A binder for this site had to cover an oily patch of methionine, phenylalanine and leucine side chains, displayed on helices and bordered by charged residues. Burying such a patch is favorable, but covering its border strips water from charges that then need new partners. The target was a pentatricopeptide repeat superfamily protein from fabids, possibly a single domain of it, and the binder was a nanobody. All structures and binding changes were computed, and none was confirmed by measurement.

Target sequence: MGFHSQVFVVSAVIDAYAKCGDIGSARMTFSQSFRSGDVVIYNAMIMACAHHGLDKEAMGIFEKMKLARIKPSQATYVSVISACGHVGQVDLGRLLFESMNSDSKMETISEDIYGCIVDMLSRSGYLEDARQMIEGMPYTPWPAILRSLLSGCRIHGNIELGEWTAKRLVQLVPENDVPYVLLSKVYSEGGSWEDATKIRREMIERGVLKNTGYSWIEV

Starting nanobody: QVQLQESGGGLVQPGGSLRLSCAASGSTISGYDVGWYRQDPGKGRELVALILDDGLAFYAGSVKGRFTISRDNAKNTVYLEMSSLKPEDTAVYYCNASYMRGGRRIGSFWGQGTQVTVSS

In silico complex, binder last:
Amino acid sequence: MGFHSQVFVVSAVIDAYAKCGDIGSARMTFSQSFRSGDVVIYNAMIMACAHHGLDKEAMGIFEKMKLARIKPSQATYVSVISACGHVGQVDLGRLLFESMNSDSKMETISEDIYGCIVDMLSRSGYLEDARQMIEGMPYTPWPAILRSLLSGCRIHGNIELGEWTAKRLVQLVPENDVPYVLLSKVYSEGGSWEDATKIRREMIERGVLKNTGYSWIEV
Amino acid sequence: QVQLQESGGGLVQPGGSLRLSCAASGSTISGYDVGWYRQDPGKGRELVALILDDGLAFYAGSVKGRFTISRDNAKNTVYLEMSSLKPEDTAVYYCNASYMRGGRRIGSFWGQGTQVTVSS
């Protein structure tokens, strides 16, 4: 068992404490382990703080790692942008994204970063900005990132963008009922009951429910 | 409810320095996160510096190393020290105070802005 195995065990312990709701034990584990100087331990504690809505503590740990001259990784930025998303600190989340994007050593921004920035923007109601992020990224959109935007459209009542998003999601996962169900909710929650009925009928006509094993269409 | 008044803007030559002040009244700035934003005509406001209620500061890459944000809660004021100013720093500068409780943004208050012009 080598040094790298110890680091991953410690990070897993921090994550486990945070998921059990015991942020105090996560902090204690971090305080006993941060001297290793390993970015993975810092990332684990930042994400633990993000999970608990402790955005200021997450930012404090991020600053501590920079003062200790530990170079932030893309996983670090996933953690701090997620912390921003949890508390609606959109402007800080954008600033962190742009800070990473201007670093010449991070020339290829990962899918995880785009997923987390789109999720933050969508959750906070910046839906057009989220769409522009999806259109500008150097990746073909994947189902999870489109689901994030579609869920944001439902929450914030954006029917037009919900239609745009659902169309693309159907093209990627044509046998999946999720885009039809979510778009139906966008329509019904926006008061467009006739359109909600139409999209549900379209799902049935395309045979989308044949793989569920349940009588989902009886609504 | 907090009210914000910016001051310290003006005309400066490239390479010059300015100090902007965001004076709060009606309530203490203590407990607020305060950001300096700038806006070019016809564009949205860009966050250039943010200071949290505990004093931790963040900067946009375009101003890092040239701008310093600080807070003096006893004077109920947040400052932006700007040095090595460039023509692209020309904008209206606004301060914004926001307050978070229980993971929710409870309020967001803007000043009226102060013009900074860096002329060649």
């Amino acid at each position: 068992m080598g040094f790298h195995s110890q680091v991953f065990v410690v990070s897993a312990v921090i994550d486990a404490y945070a998921k059990c709701g015991d942020i105090g034990s996560a902090r204690m584990t971090f305080s006993q382990s941060f001297r290793s100087g390993d970015v993975v331990i810092y990332n684990a504690m930042i994400m633990a703080c993000a999970h608990h809505g402790l955005d200021k503590e997450a930012m404090g740990i991020f600053e501590k790692m920079k003062l200790a001259r530990i170079k932030p990784s893309q996983a670090t930025y996933v953690s701090v942008i997620s912390a921003c998303g949890h508390v609606g600190q959109v402007d800080l989340g954008r600033l962190l994204f742009e800070s990473m994007n201007s670093d010449s050593k991070m020339e290829t921004i990962s899918e995880d970063i785009y997923g987390c920035i789109v999720d933050m923007l969508s959750r906070s109601g910046y839906l057009e900005d989220a769409r522009q992020m999806i259109e500008g990224m150097p990746y073909t959109p994947w189902p999870a990132i489109l689901r994030s935007l579609l869920s944001g459209c439902r929450i914030h009542g954006n029917i037009e963008l919900g239609e745009w998003t659902a169309k693309r999601l159907v093209q990627l996962v044509p046998e999946n009922d999720v885009p039809y169900v979510l778009l139906s909710k966008v329509y019904s929650e926006g008061g467009s009951w006739e359109d909600a009925t139409k999209i549900r009928r379209e799902m049935i006509e395309r045979g989308v429910l044949k793989n569920t094993g349940y009588s989902w269409i009886e609504v | 409810q907090v009210q914000l008044q910016e001051s310290g803007g003006g005309l400066v030559q490239p390479g010059g320095s300015l100090r902007l002040s965001c004076a709060a009244s009606g309530s203490t700035i203590s407990g607020y996160d305060v950001g300096w934003y700038r806006q070019d005509p016809g564009k949205g406001r860009e966050l250039v510096a943010l200071i949290l209620d505990d004093g931790l500061a963040f900067y946009a890459g375009s101003v890092k190393g040239r701008f310093t944000i600080s807070r003096d809660n006893a004077k109920n004021t947040v400052y932006l020290e700007m040095s090595s100013l460039k023509p692209e720093d020309t904008a209206v500068y606004y301060c914004n105070a926001s307050y978070m409780r229980g993971g929710r943004r409870i309020g967001s208050f803007w000043g009226q802005g102060t013009q900074v012009t860096v002329s060649s």

Residues are numbered sequentially along each chain, without an antibody numbering scheme. At the start, the binder's CDR2 loop lay across the patch, framework residues Y37 and L47 met target D91, and CDR3 reached target V87 and Q89. Each trial mutated the binder, starting from the best design so far, and only mutations that improved on that design were carried forward.

## Trial 1: L56->A, Y59->V

In CDR2, L56 rested against target M59 and E63, while Y59 only grazed target L95. With both mutations, predicted affinity fell below that of the starting design. The variant had no reliable modelled placement on the target. Alanine probably left M59 less covered, although either mutation could have been responsible.

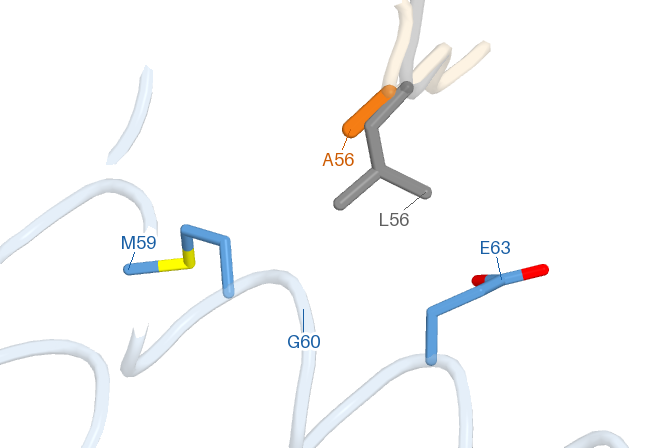
L56->A near target M59, G60 and E63, overlaid on the earlier pose, with the old side chain gray, the new one orange and target residues blue. In every panel, a dashed line is a polar contact in that particular model; the text counts only contacts that most of the models share.

## Trial 2: R104->G, S108->E

Neither of these CDR3 residues had a lasting contact with the target. The prediction was that mutating them would compromise binding. No dependable complex emerged, and the contacts did not explain why. A more flexible backbone or the shift toward negative charge may have mattered.

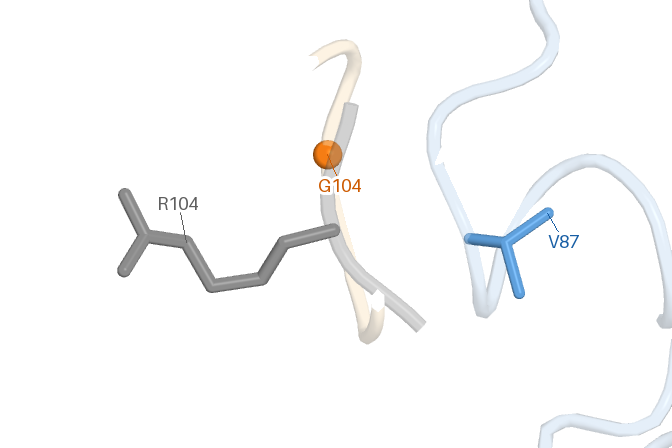
R104->G beside target V87.

## Trial 3: L50->P, G103->S

L50 in CDR2 lay against target L92, and G103 in CDR3 brushed target H86 and V87. Modelled binding deteriorated relative to the best design so far, and the binder's position became uncertain. Proline restricts the backbone and cannot donate a backbone hydrogen bond, so it may have distorted the strand leading into CDR2.

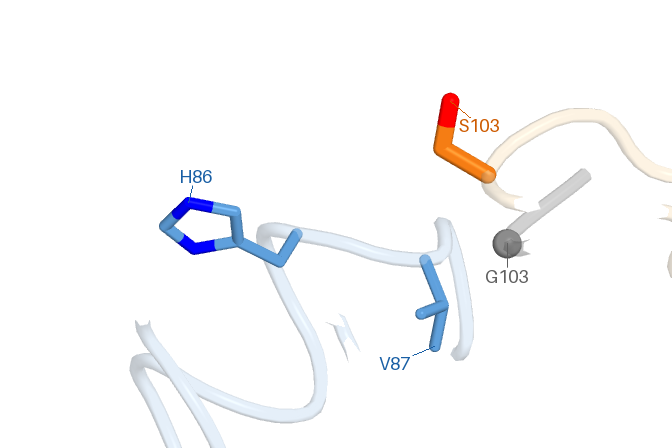
G103->S near target H86 and V87, overlaid on the earlier pose.

## Trial 4: D33->E, F58->I

D33 in CDR1 formed a salt bridge with target K56, and F58 in CDR2 nestled among target M59, F62 and L92. This variant was predicted to bind more weakly, with no trustworthy pose. Glutamate kept the charge, whereas isoleucine gave up a broad aromatic face, making position 58 the likelier cause.

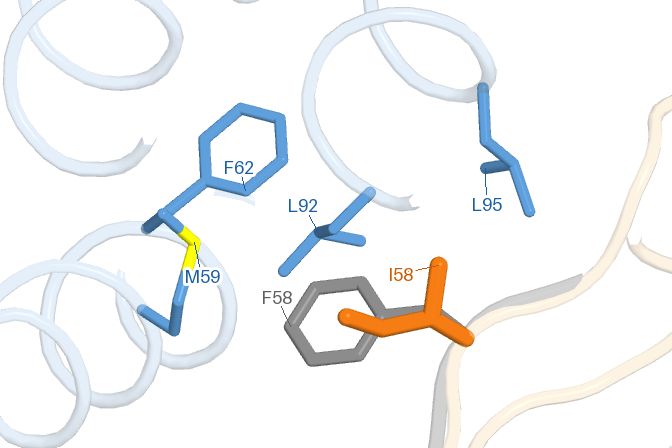
F58->I among target M59, F62, L92 and L95, overlaid on the earlier pose.

## Trial 5: L52->I, L56->A, F58->L, R105->K

The binder's L52, L56 and F58 all touched target M59, while R105 in CDR3 skimmed target V87 and G88. The computed verdict was that binding worsened, and no convincing arrangement was found. The substitutions looked mild individually, but together they reshaped or shrank three side chains around one methionine, plausibly loosening the fit.

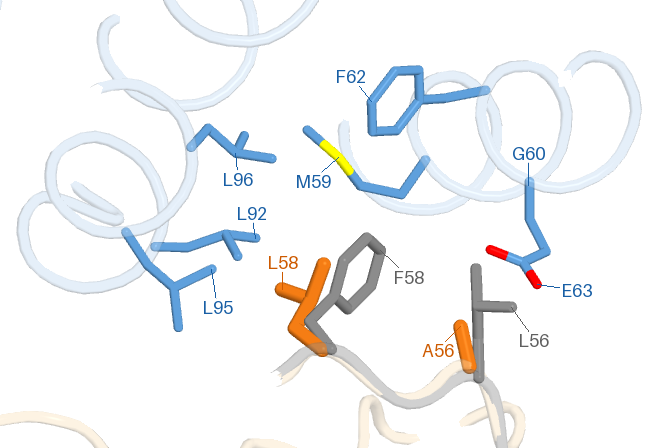
F58->L and L56->A near target M59, F62, E63 and L92, overlaid on the earlier pose.

## Trial 6: D33->Y, Y59->I, M100->H, G103->V

D33 paired with target K56, and M100 in CDR3 leaned on target V87 and Q89. Y59 and G103 made only glancing contacts. The best design so far was expected to remain the better binder. The variant could not be placed reliably. It had lost a charge pair and traded a flexible nonpolar side chain for a polar ring, but the four effects could not be separated.

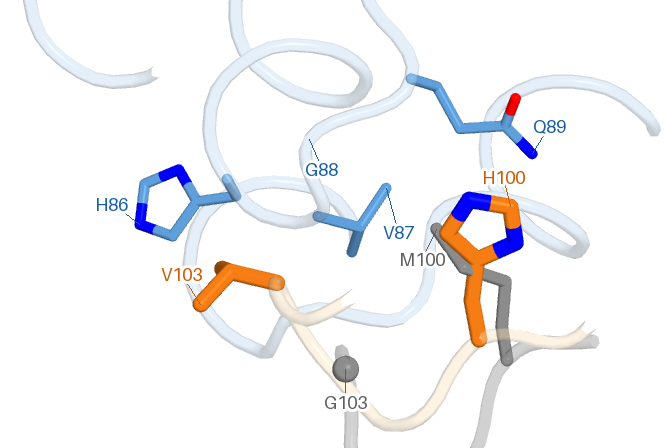
G103->V and M100->H near target H86, V87, G88 and Q89, overlaid on the earlier pose.

## Trial 7: D53->A, Y59->F

D53 in CDR2 made the binder's other salt bridge to target K56, and Y59 lay at the fringe of target L95. Predicted affinity diminished, and the binding geometry was left unresolved. Losing a carboxylate beside the lysine seemed more consequential than losing a peripheral hydroxyl, though this pair alone could not show that.

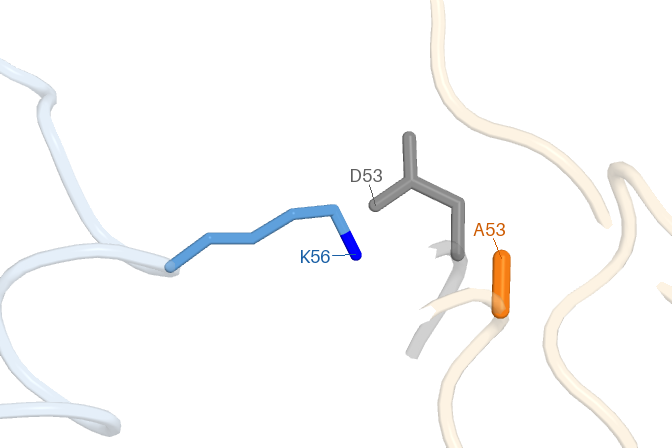
D53->A beside target K56.

## Trial 8: R105->G

R105 made only faint contact with target V87 and G88. Replacing it was predicted to leave binding about unchanged. However, the binder adopted a different pose, with G105 just reaching target A144. The tie therefore said little about arginine's role at the original site, and the mutation was not kept.

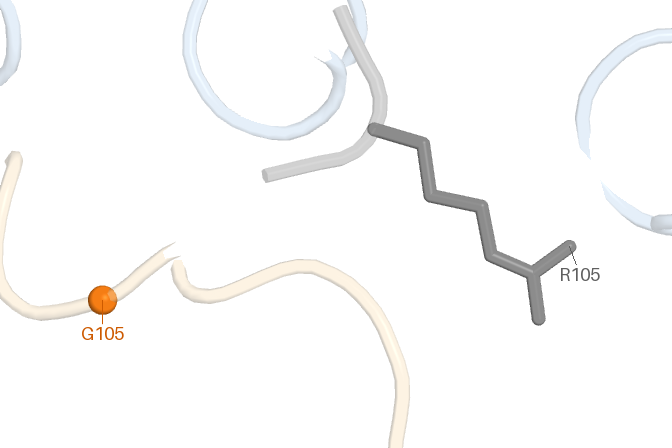
R105->G, with the old binder overlaid on the new pose and no target residue close enough to draw.

## Trial 9: L50->F, D53->V

L50 touched target L92, and D53 paired with target K56. Computed binding declined against the best design so far, with no well-defined complex. Valine could not complement the lysine's charge, which may have masked whatever phenylalanine contributed.

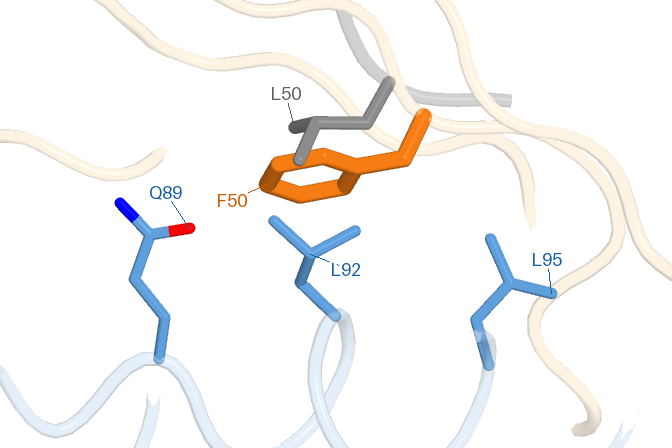
L50->F near target Q89, L92 and L95.

## Trial 10: D53->A

This mutation changed only the CDR2 aspartate that paired with target K56. The resulting binder was predicted to be weaker and again lacked a credible pose. Removing D53 was thus harmful by itself, even with D33 still present. The lost salt bridge was the likely reason, and could also account for trials 7 and 9.

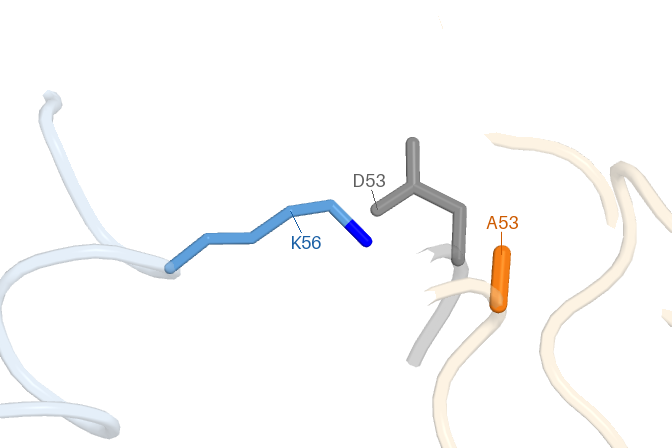
D53->A next to target K56.

## Trial 11: F58->V

F58 spanned target M59, F62 and L92 in the middle of the patch. The modelled verdict was worse binding, without a settled position on the target. Valine is hydrophobic too, but was probably too short to bridge these residues. This single mutation supported the suspicion that isoleucine and leucine had also filled the space poorly.

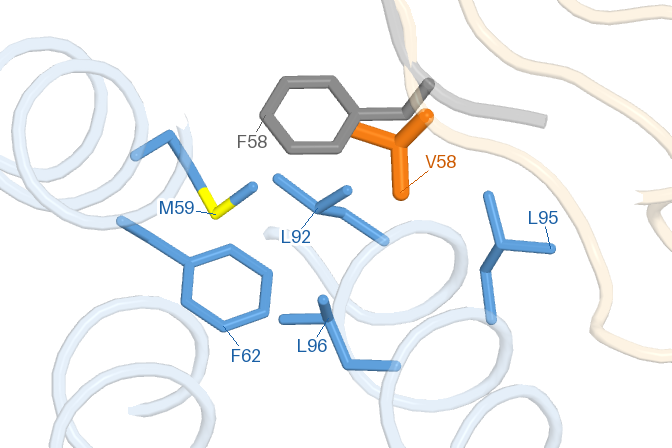
F58->V among target M59, F62, L92, L95 and L96.

## Trial 12: Y59->E

The binder's Y59 had only a marginal contact with target L95. With glutamate there, the best design so far was expected to stay ahead. The variant gave no reliable pose. So light a contact hardly explained the loss, though a charge beside the oily patch may have been unfavorable.

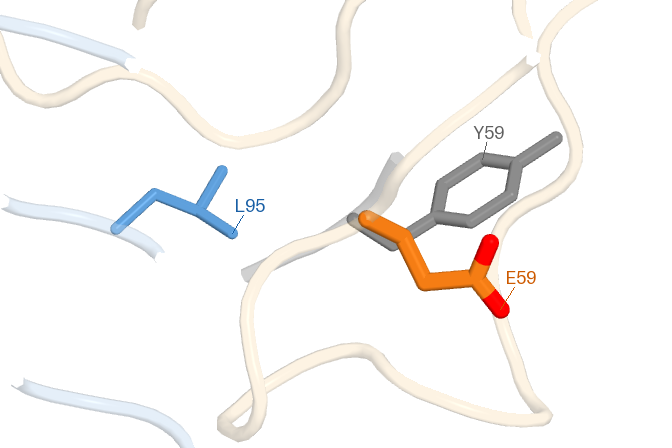
Y59->E beside target L95.

## Trial 13: D54->Q, G103->R

D54 in CDR2 had no persistent target contact, and G103 lightly touched target H86 and V87. Predicted affinity improved, and both mutations were carried forward. Q54 lay against target K56 and hydrogen-bonded to its backbone, while R103 found no stable partner. Glutamine's extra reach and its ability to donate a hydrogen bond offered a plausible explanation, but neither mutation was tested alone.

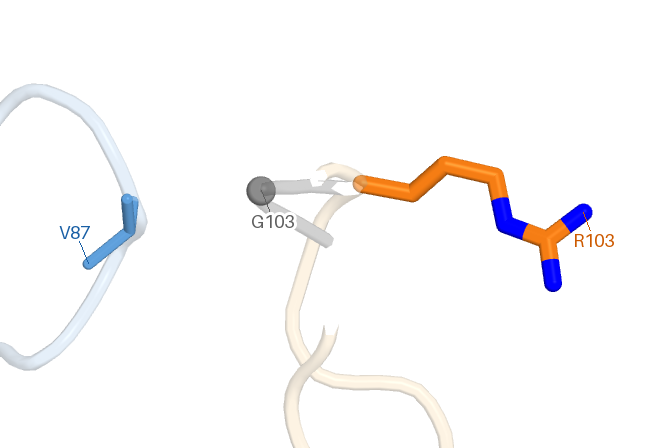
G103->R near target V87.

## Trial 14: L52->Y

In the best design so far, L52 contacted target K56 and M59. Tyrosine here was predicted to improve binding greatly, and it was carried forward. Y52 kept both contacts and added a hydrogen bond to target D55. It seemed to suit this boundary because its ring covered nonpolar atoms while its hydroxyl reached the charged border. Q54 lost its hydrogen bond and close contact with K56, so the gain did not require them.

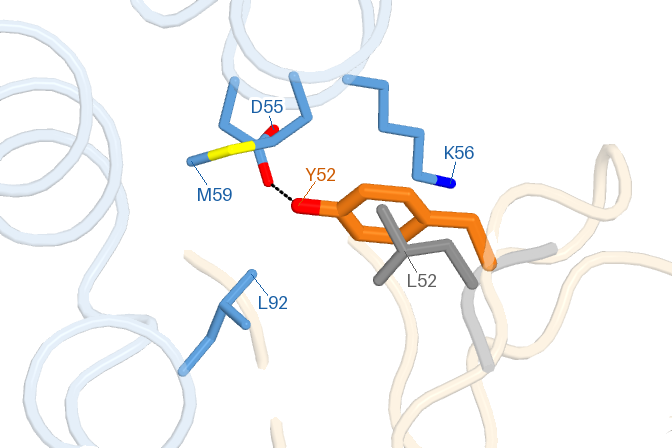
L52->Y among target D55, K56, M59 and L92.

## Trial 15: Q54->D, L56->V, R103->P, R104->F

Q54 now only brushed target K56, and L56 still lay on target M59 and E63. R103 had come to rest against target H52, hydrogen-bonding to the backbone of H51 and H52, while R104 skimmed target G85, V87, G88 and S124. Modelled binding deteriorated sharply, and no dependable pose remained. Proline could not supply arginine's hydrogen bonds and valine shortened the reach toward M59, but neither could be singled out.

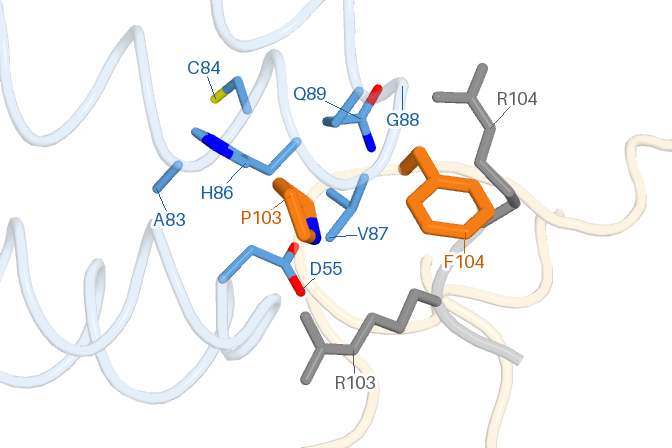
R103->P and R104->F near target H86, V87, G88 and Q89, overlaid on the earlier pose.

## Trial 16: L50->F, R101->A

L50 sat against target L92, and R101 in CDR3 had no consistent partner. The variant was predicted to bind about as strongly as the best design so far, and was not kept. Its pose differed, with F50 against target W216 and I217, and A101 faintly touching target V78, S82, D112 and C116. It therefore did not reveal how phenylalanine would fit beside L92.

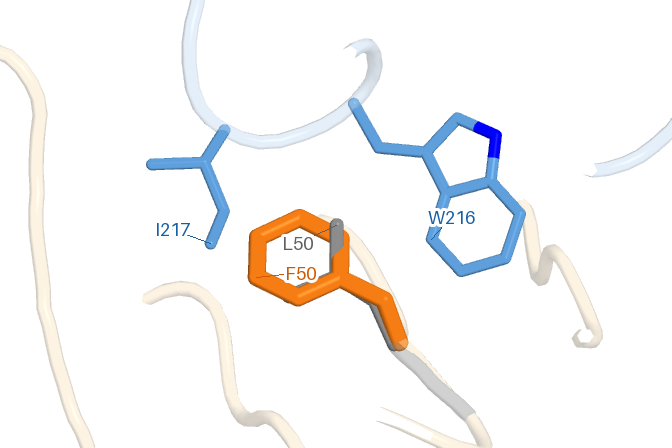
L50->F near target W216 and I217, with the old binder overlaid on the new pose.

## Trial 17: D33->N, M100->Y

D33 held its salt bridge to target K56, and M100 touched target V87. The computed verdict was weaker binding. N33 only grazed target D55 and Q89, while Y100 spread over target V87, G88 and Q89, and Y52 gained a hydrogen bond to Q89. R103 moved from target H52 to H86, close to target R123. That meeting of positive charges, or the lost salt bridge, may have outweighed the added contacts.

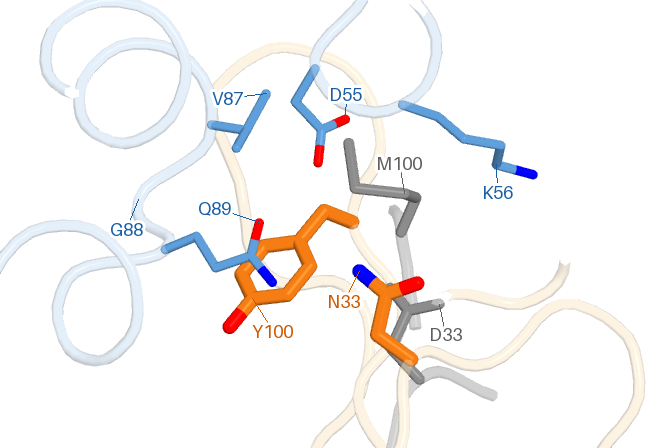
M100->Y and D33->N near target D55, K56, V87, G88 and Q89.

## Trial 18: D33->N, L50->F, Y59->L, S98->N

D33 paired with target K56, L50 touched target L92, Y59 grazed target L95, and S98 in CDR3 had no regular contact. This variant was predicted to outperform the best design so far, and all four mutations were kept. F50 covered both L92 and target Q89, while N33 and N98 lightly touched Q89. L59 still only grazed L95, but the binder's A60 now settled against it. Fuller coverage of the patch may explain the gain, although no mutation was isolated. The D33 salt bridge was dispensable in this combination, suggesting that its loss was not the whole story in trial 17.

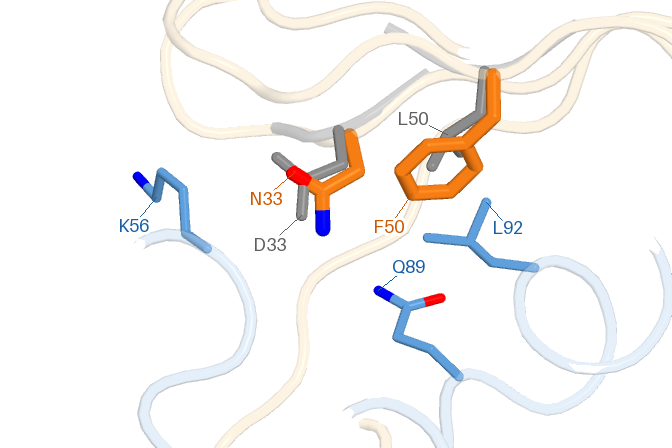
L50->F and D33->N near target K56, Q89 and L92.

## What the target asked of a binder

The best design overall came from trial 18 and carried D33->N, L50->F, L52->Y, D54->Q, Y59->L, S98->N and G103->R. It was predicted to bind far better than the start, with a confidently modelled interface.

Final nanobody: QVQLQESGGGLVQPGGSLRLSCAASGSTISGYNVGWYRQDPGKGRELVAFIYDQGLAFLAGSVKGRFTISRDNAKNTVYLEMSSLKPEDTAVYYCNANYMRGRRRIGSFWGQGTQVTVSS

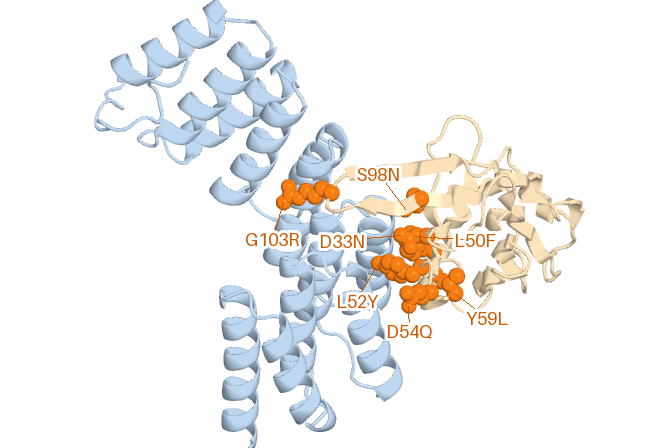
The final complex, with the target pale blue, the binder pale orange and side chains that differ from the start as orange spheres.

The predictions favored large nonpolar side chains over the patch, with specific polar partners at its border. Single mutations gave the clearest support for three binder positions: an aromatic F58 over target M59, F62, L92 and L96; an acidic D53 paired with target K56; and Y52, whose ring covered target K56, M59 and L92 while its hydroxyl bonded to target D55.

The supporting positions were less directly tested. The final model placed the binder's F50 on target Q89 and L92, L56 on M59 and E63, M100 on V87, and A60 on L95. Framework L47 touched target D91 and L95, and Y37 hydrogen-bonded to D91.

The predictions argued against shrinking F58, removing the charge at 53 or putting glutamate at 59. More tentatively, since these changes came in combinations, they disfavored shortening L56, introducing proline at 50 or 103, and bringing a positive side chain close to target R123.